# Mutating a minibinder against an isochorismatase-like protein

The starting design was a 94-residue minibinder, rich in β-strands, set against an isochorismatase-like domain-containing protein from Bacilli.

Target: MKALIVIDYTFDFVEGRLPCGQPAIDIEGRISELTEQFVQAGDDVVMAVDLHDDEDAYHPEHRLFPPHNIRGTAGRQLYGKLDEVYQANRDSIYWMDKTRYSAFCGTDLELRLRARGIQELHLVGVCTLSLWKCA

Starting binder: DDDYPLTITLEGALPAGGPVTETVRFDNGTVVTVTPDPGNNTLTVEIDEDNEVTKEFDDDTEEVELEASNDNVDVRLRVFKVGNSWIFILTVTL

Co-folded model of the target and the binder:
Amino acid sequence: MKALIVIDYTFDFVEGRLPCGQPAIDIEGRISELTEQFVQAGDDVVMAVDLHDDEDAYHPEHRLFPPHNIRGTAGRQLYGKLDEVYQANRDSIYWMDKTRYSAFCGTDLELRLRARGIQELHLVGVCTLSLWKCA
Amino acid sequence: DDDYPLTITLEGALPAGGPVTETVRFDNGTVVTVTPDPGNNTLTVEIDEDNEVTKEFDDDTEEVELEASNDNVDVRLRVFKVGNSWIFILTVTL
Repeated sequence: MKALIVIDYTFDFVEGRLPCGQPAIDIEGRISELTEQFVQAGDDVVMAVDLHDDEDAYHPEHRLFPPHNIRGTAGRQLYGKLDEVYQANRDSIYWMDKTRYSAFCGTDLELRLRARGIQELHLVGVCTLSLWKCA
Repeated sequence: DDDYPLTITLEGALPAGGPVTETVRFDNGTVVTVTPDPGNNTLTVEIDEDNEVTKEFDDDTEEVELEASNDNVDVRLRVFKVGNSWIFILTVTL
């Protein structure tokens, strides 16, 4: 069994309040296709989505970046076609909120992967090579 | 368990603003440093500061792959063009 971790592919990170620009828009088809392929293969699929609360002065990012991915806002919606794939496969996809840069920090992700005997891990997302720090 | 072979694939879009160098440390102690710089027609991978591989390519190239390895890991870095942007795929086999 493989696992696909889709990291932060949300409106705010693609076109919204902290956009990654045209490269993030250009990968939409690729991310959506990978997600659909992993779901249809019966592999594990996780949406690891950054979650901020408004006015959280203790969050490390509070002073570094404008408000983004705020709880209950449209900026947390998955971008474009990926949202359609997620909604169509909602019962098969694990939505995991994260509050730190690493998807493993403060989450059940490692326990989930070990329990499933995952030998191949795929991480995909935007915002460049920063995905490395989530692994 | 912890010693079981693991393949890790990272995929994403490269920024338009120039080269980015990132370093990844794996649980077995191996350190991989990656510099995909298709804007300057180069890819570079370094493993544990002992094995560095650079591949240059032509301006008209739309896909290129670089492999590097040592006794502990096999690293494959591939970049390909989508529209005006570059996608990277990095695969590390421990």

In the starting model, the binder's first strand lay alongside a target strand, with T7, T9 and E11 making backbone hydrogen bonds to the target's Q119, L121, L123 and G125. Binder E11 and D2 formed salt bridges with target R30 and R114, respectively. Several binder side chains gathered around target W132, while A13, S85 and I87 rested on the target helix carrying P23, D26 and I27.

All structures and outcomes here were computed, not measured.

## E11M+A13E

Put simply, E11M+A13E was predicted to make the binder stick far less tightly than the starting design. No reliable pose emerged. Methionine could not replace E11's salt bridge to target R30, and A13E put a charge where alanine had touched the target's nonpolar P23 and I27. Either could have been responsible.

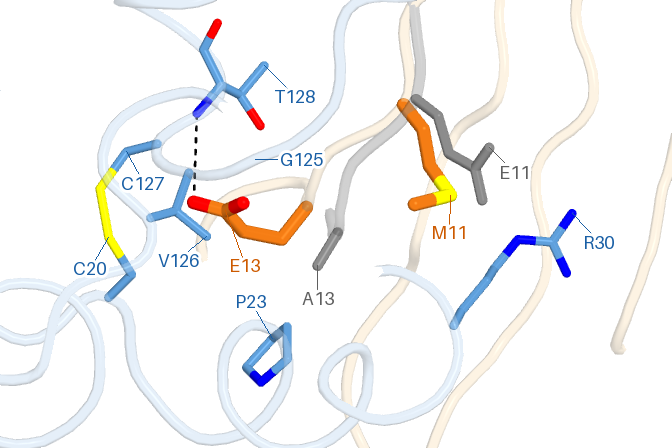
E11M+A13E near target P23, R30 and V126, with old side chains in gray, new ones in orange and target residues in blue. Each close-up shows one of several predicted models, with close polar atoms joined by dashes; the text follows the consensus of the predictions, so the two can differ.

## L14N+E22M

With L14N+E22M engineered in, the target was expected to find the binder a far looser partner. Binder L14, in a loop, had only grazed target P23 and T128, while E22, on the second strand, had leaned on target W132. The variant's placement was too uncertain to say which change mattered.

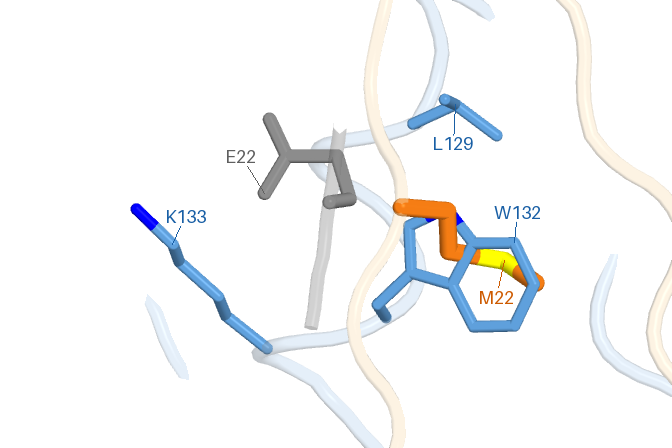
E22M, laid onto the earlier pose, with target L129, W132 and K133.

## E11Q+I89L

Carrying E11Q+I89L, the modelled complex appeared far less stable than the best design so far, and it had no dependable pose. Glutamine keeps glutamate's shape but drops the charge that paired with target R30. That seemed the likelier cause, since binder I89 had hardly touched R30, though the two mutations were not separated.

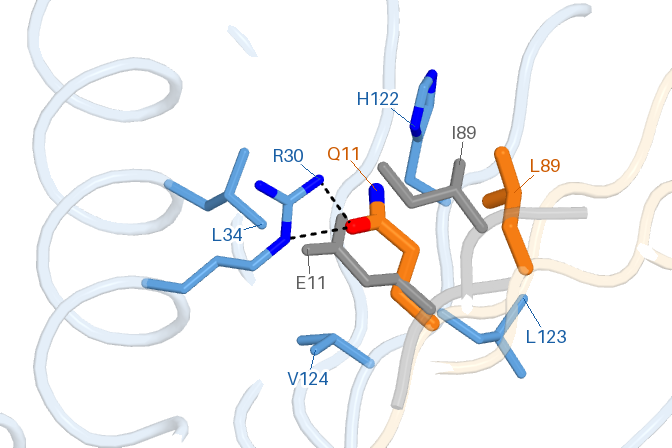
E11Q+I89L with target R30, H122 and V124.

## Y4A+V20I

The Y4A+V20I variant was about level with the best design so far in predicted binding. At binder loop position 4, alanine brushed target Q119 just as tyrosine had, and I20 gained only a faint touch on target T128. Binder E22 and F88 lost their packing on target W132 and T128 at no evident net cost.

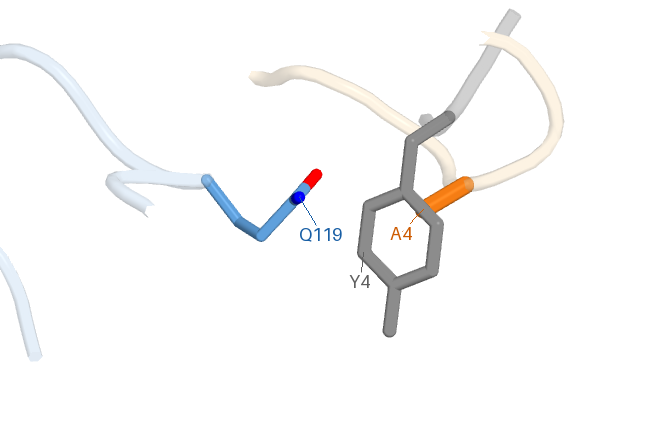
Y4A beside target Q119.

## E11Q+L14S

For E11Q+L14S, the prediction was a large regression, again without a trustworthy pose. It repeated two features of earlier setbacks: a neutral residue at binder position 11, facing target R30, and a polar one in place of L14. Either or both could explain it.

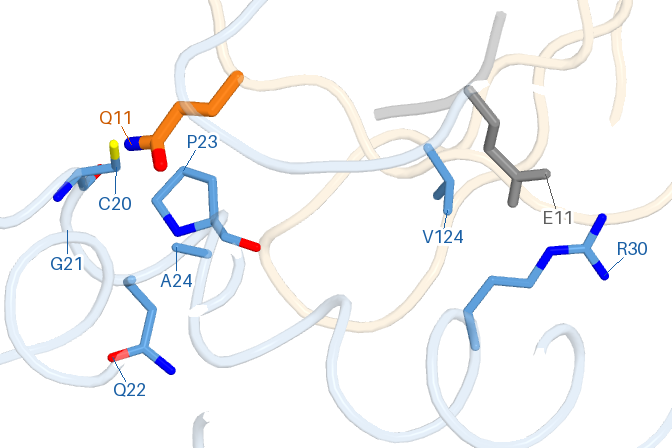
E11Q, laid onto the earlier pose, with target P23, R30 and V124.

## Y4R+F88Y

Y4R+F88Y left the binder sticking about as tightly as before in the model. R4 packed against target Q119 more fully than tyrosine had. On the binder's last strand, F88 had packed on target T128 and L131, whereas the more polar Y88 only skimmed T128 and L129. A small gain and a small loss may have cancelled.

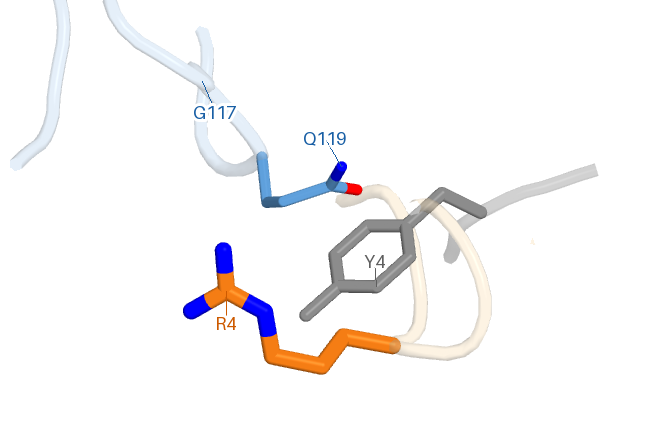
Y4R with target G117 and Q119, the old binder laid onto the new pose.

## V24I+S85G

Given V24I+S85G, the binder became a looser predicted partner, and its pose shifted. Binder S85 had packed on target P23 and D26 and hydrogen-bonded to D26, but glycine, lacking a side chain, barely reached D26. I24 gave up valine's contact with target W132 for a slight one with L129. Both sites lost their hold, so the blame could not be assigned.

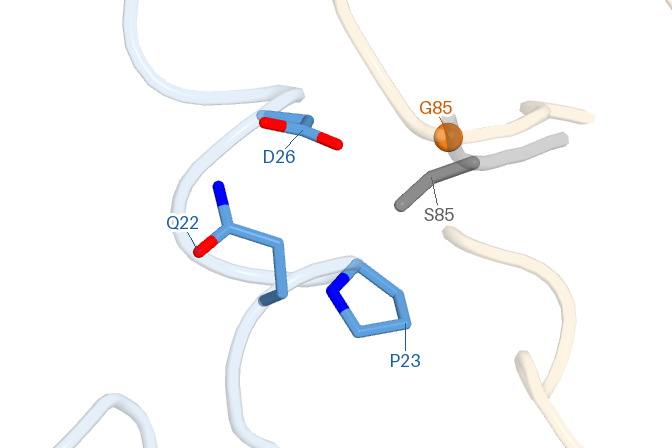
S85G with target Q22, P23 and D26.

## L6E+E22Q

With L6E+E22Q, the computed complex appeared more stable, and this became the best design so far. Binder E6 kept leucine's packing on target Q119 and added a backbone hydrogen bond to it, extending the strand pairing. Binder Q22 left target W132 and hydrogen-bonded to the backbone of L129, something an amide can do as a donor.

Elsewhere, binder D27 gained a salt bridge to target K133, while V24 and F88 lost packing. Either mutation could have supplied the gain, and both were carried forward.

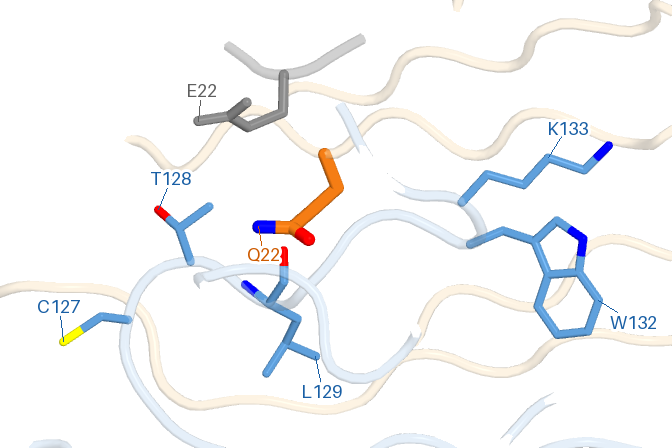
E22Q with target L129, W132 and K133.

## V82Y

The V82Y variant was about equal to the best design so far in predicted binding. Valine, on the binder's seventh strand, had scarcely touched target D26, and the longer tyrosine reached R30. The salt bridge between binder D27 and target K133 disappeared, perhaps offsetting the new packing.

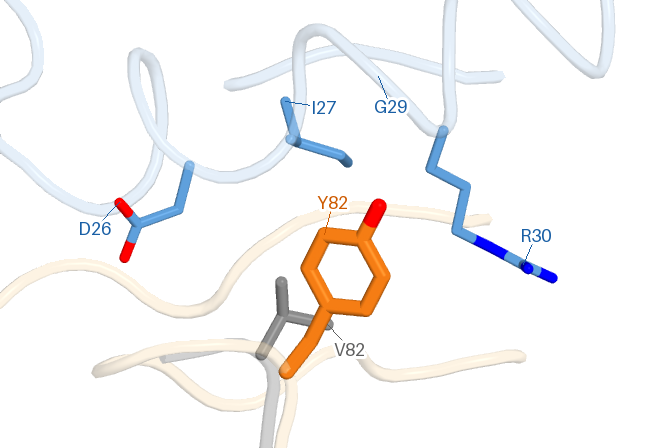
V82Y with target D26, I27 and R30.

## E6R

E6R registered as a predicted improvement and was kept. Arginine made the same backbone bond and packing with target Q119 as glutamate had. Binder I87 gained contact with target R30, and D27's bridge to target K133 was lost. These contacts did not explain the gain, though reversing a charge on this acidic binder may have helped electrostatically.

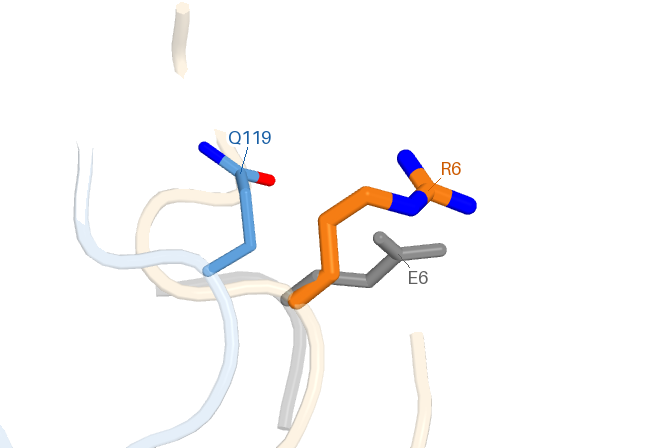
E6R beside target Q119.

## Q22W+D27I

Q22W+D27I was predicted to make the binder stick far less tightly. W22 packed on target L129, as glutamine had in the best design so far, and I27 added packing on target K133, C134 and A135. However, binder Y4, which by now lay against target L113 and R114, lost its backbone-directed hydrogen bonds to them and its packing on L113. The new hydrophobic contacts may have come at that loop's expense.

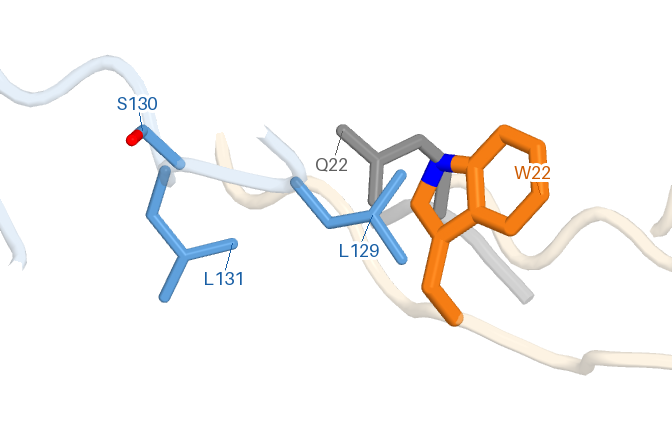
Q22W with target L129, S130 and L131.

## V20N

With V20N, the target was expected to find the binder a looser partner. Neither residue at this binder loop position made a steady target contact, so the interface offered no explanation. Since isoleucine had been tolerated in an earlier pair, the loop itself may prefer a nonpolar, branched side chain.

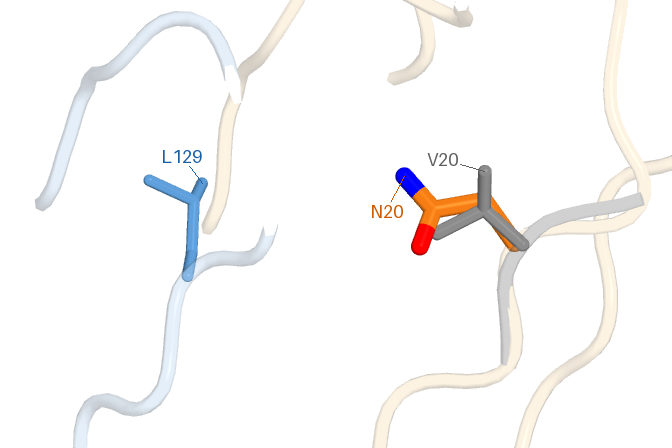
V20N near target L129.

## L10M+L14I

Carrying L10M+L14I, the modelled complex appeared less stable. M10 still packed on target L123, and I14 still just grazed P23. The differences lay farther off: binder Y4 again lost its grip around target L113, and new contacts from binder D3 to target R114 and binder F80 to target R30 apparently did not compensate.

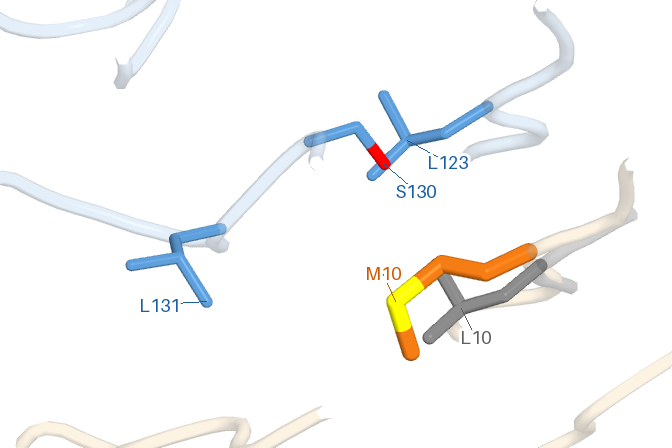
L10M with target L123, S130 and L131.

## Y4F

The Y4F variant was essentially unchanged in predicted binding. Binder Y4 had hydrogen-bonded to the backbone of target L113, R114 and I118 and packed on those residues. Phenylalanine lost the bonds but packed on E110, L113 and R114, suggesting that the hydroxyl was dispensable.

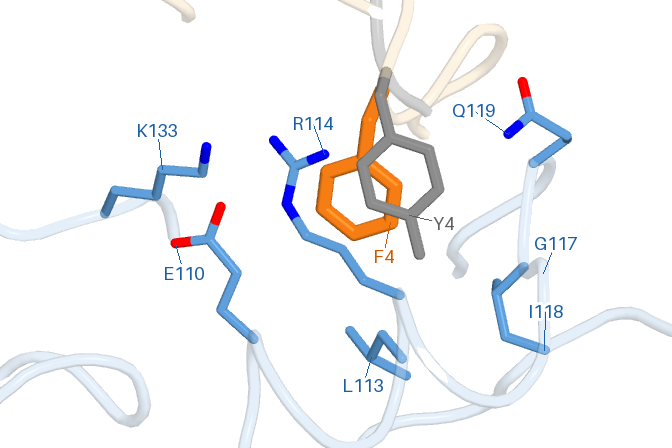
Y4F with target E110, L113, R114 and I118.

## D2E+E11D

For D2E+E11D, the prediction showed no real change. Binder position 2 had no steady contact before or after. D11, though shorter, kept the salt bridge to target R30, the hydrogen bond to H122 and the strand pairing. Set beside the methionine and glutamine variants, this suggested that charge mattered more than length here.

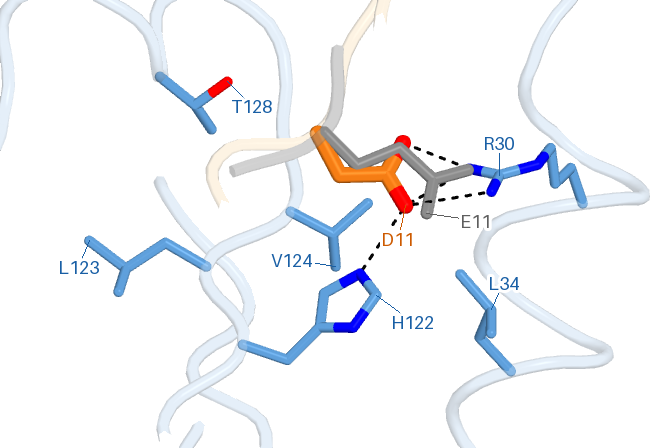
E11D with target R30, H122 and V124.

## Y4W+G12N

Y4W+G12N made the binder stick more tightly in the model, and both mutations were carried forward. The broad W4 ring packed on target E110, L113, R114 and L121 and hydrogen-bonded to the backbone of I118. Where binder G12 had barely met the target, N12 packed on V126 and hydrogen-bonded to the backbone of V126 and C127.

Salt bridges from binder D2 and D27 to target R114 and K133 also returned. Both ends of the paired strand seemed better secured, but neither mutation was tested alone.

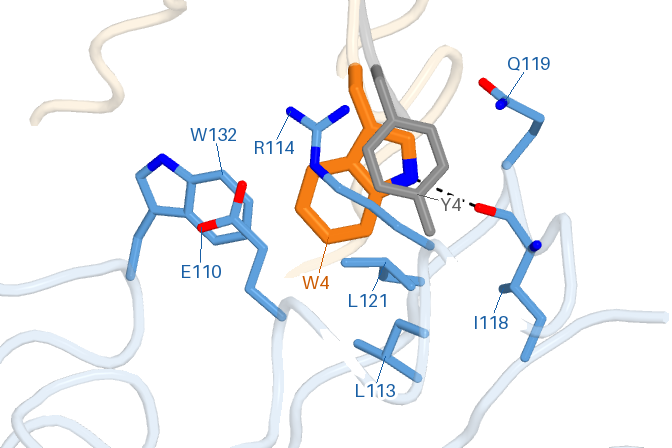
Y4W with target E110, L113, R114, I118 and L121.

## I8M+V82L

With I8M+V82L, the binder became a tighter predicted partner, and the pair was kept. M8 retained isoleucine's packing on target W132 but not on L123. L82 lightly touched target D26, I27 and R30, and binder S85 gained a hydrogen bond from its backbone to D26. A subtly better fit is plausible, but the contacts did not clearly account for the gain.

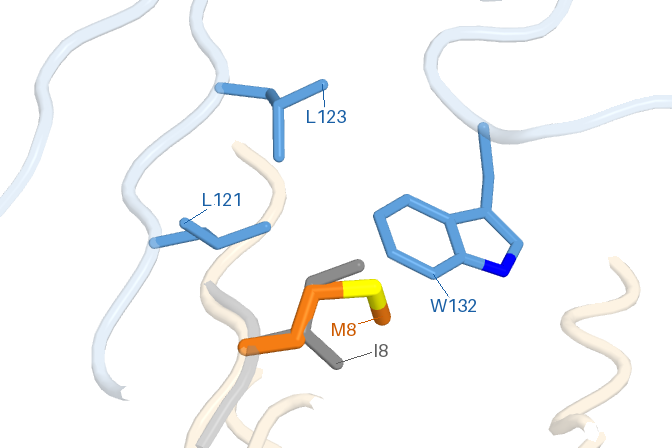
I8M with target L121, L123 and W132.

## The final design

That last variant was the best overall, with a confidently modelled interface and far better predicted binding than the start. It carried Y4W, L6R, I8M, G12N, E22Q and V82L.

Final binder: DDDWPRTMTLENALPAGGPVTQTVRFDNGTVVTVTPDPGNNTLTVEIDEDNEVTKEFDDDTEEVELEASNDNVDVRLRVFKLGNSWIFILTVTL

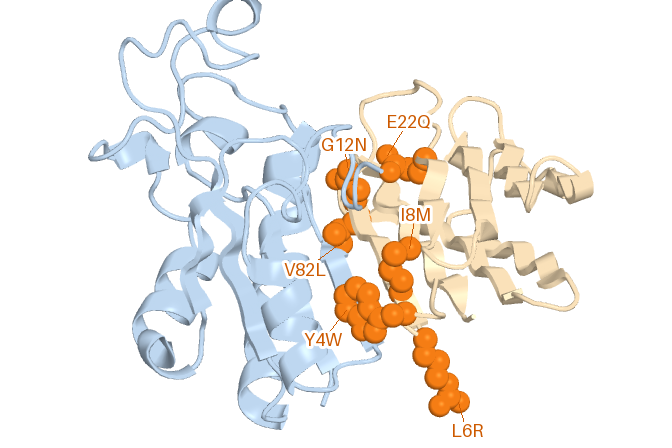
The final complex, with the target in pale blue, the binder in pale orange and the side chains that differ from the start as orange spheres.

## What this target wants

The predictions favored a binder strand, spanning positions 6 to 11, paired through its backbone with the target from Q119 to G125. Along it, they favored an acid at position 11 facing target R30, nonpolar residues at 8 and 10 against target W132 and L123, and arginine over glutamate at 6. Tryptophan at 4 and asparagine at 12 helped as a pair, each offering packing and hydrogen bonding to the target backbone. Glutamine at 22 and leucine at 82 also arrived in favorable pairs.

Around that strand, the best model kept binder V24 on target W132, and A13, S85 and I87 on the target's P23–I27 helix, with serine bonding to D26. Binder D2 and D27 supplied acids for target R114 and K133.

The predictions disfavored asparagine at binder position 20. They also argued against neutralizing position 11, replacing L14, removing S85's side chain or making positions 22 and 27 bulky and hydrophobic, although each of those warnings came from paired mutations.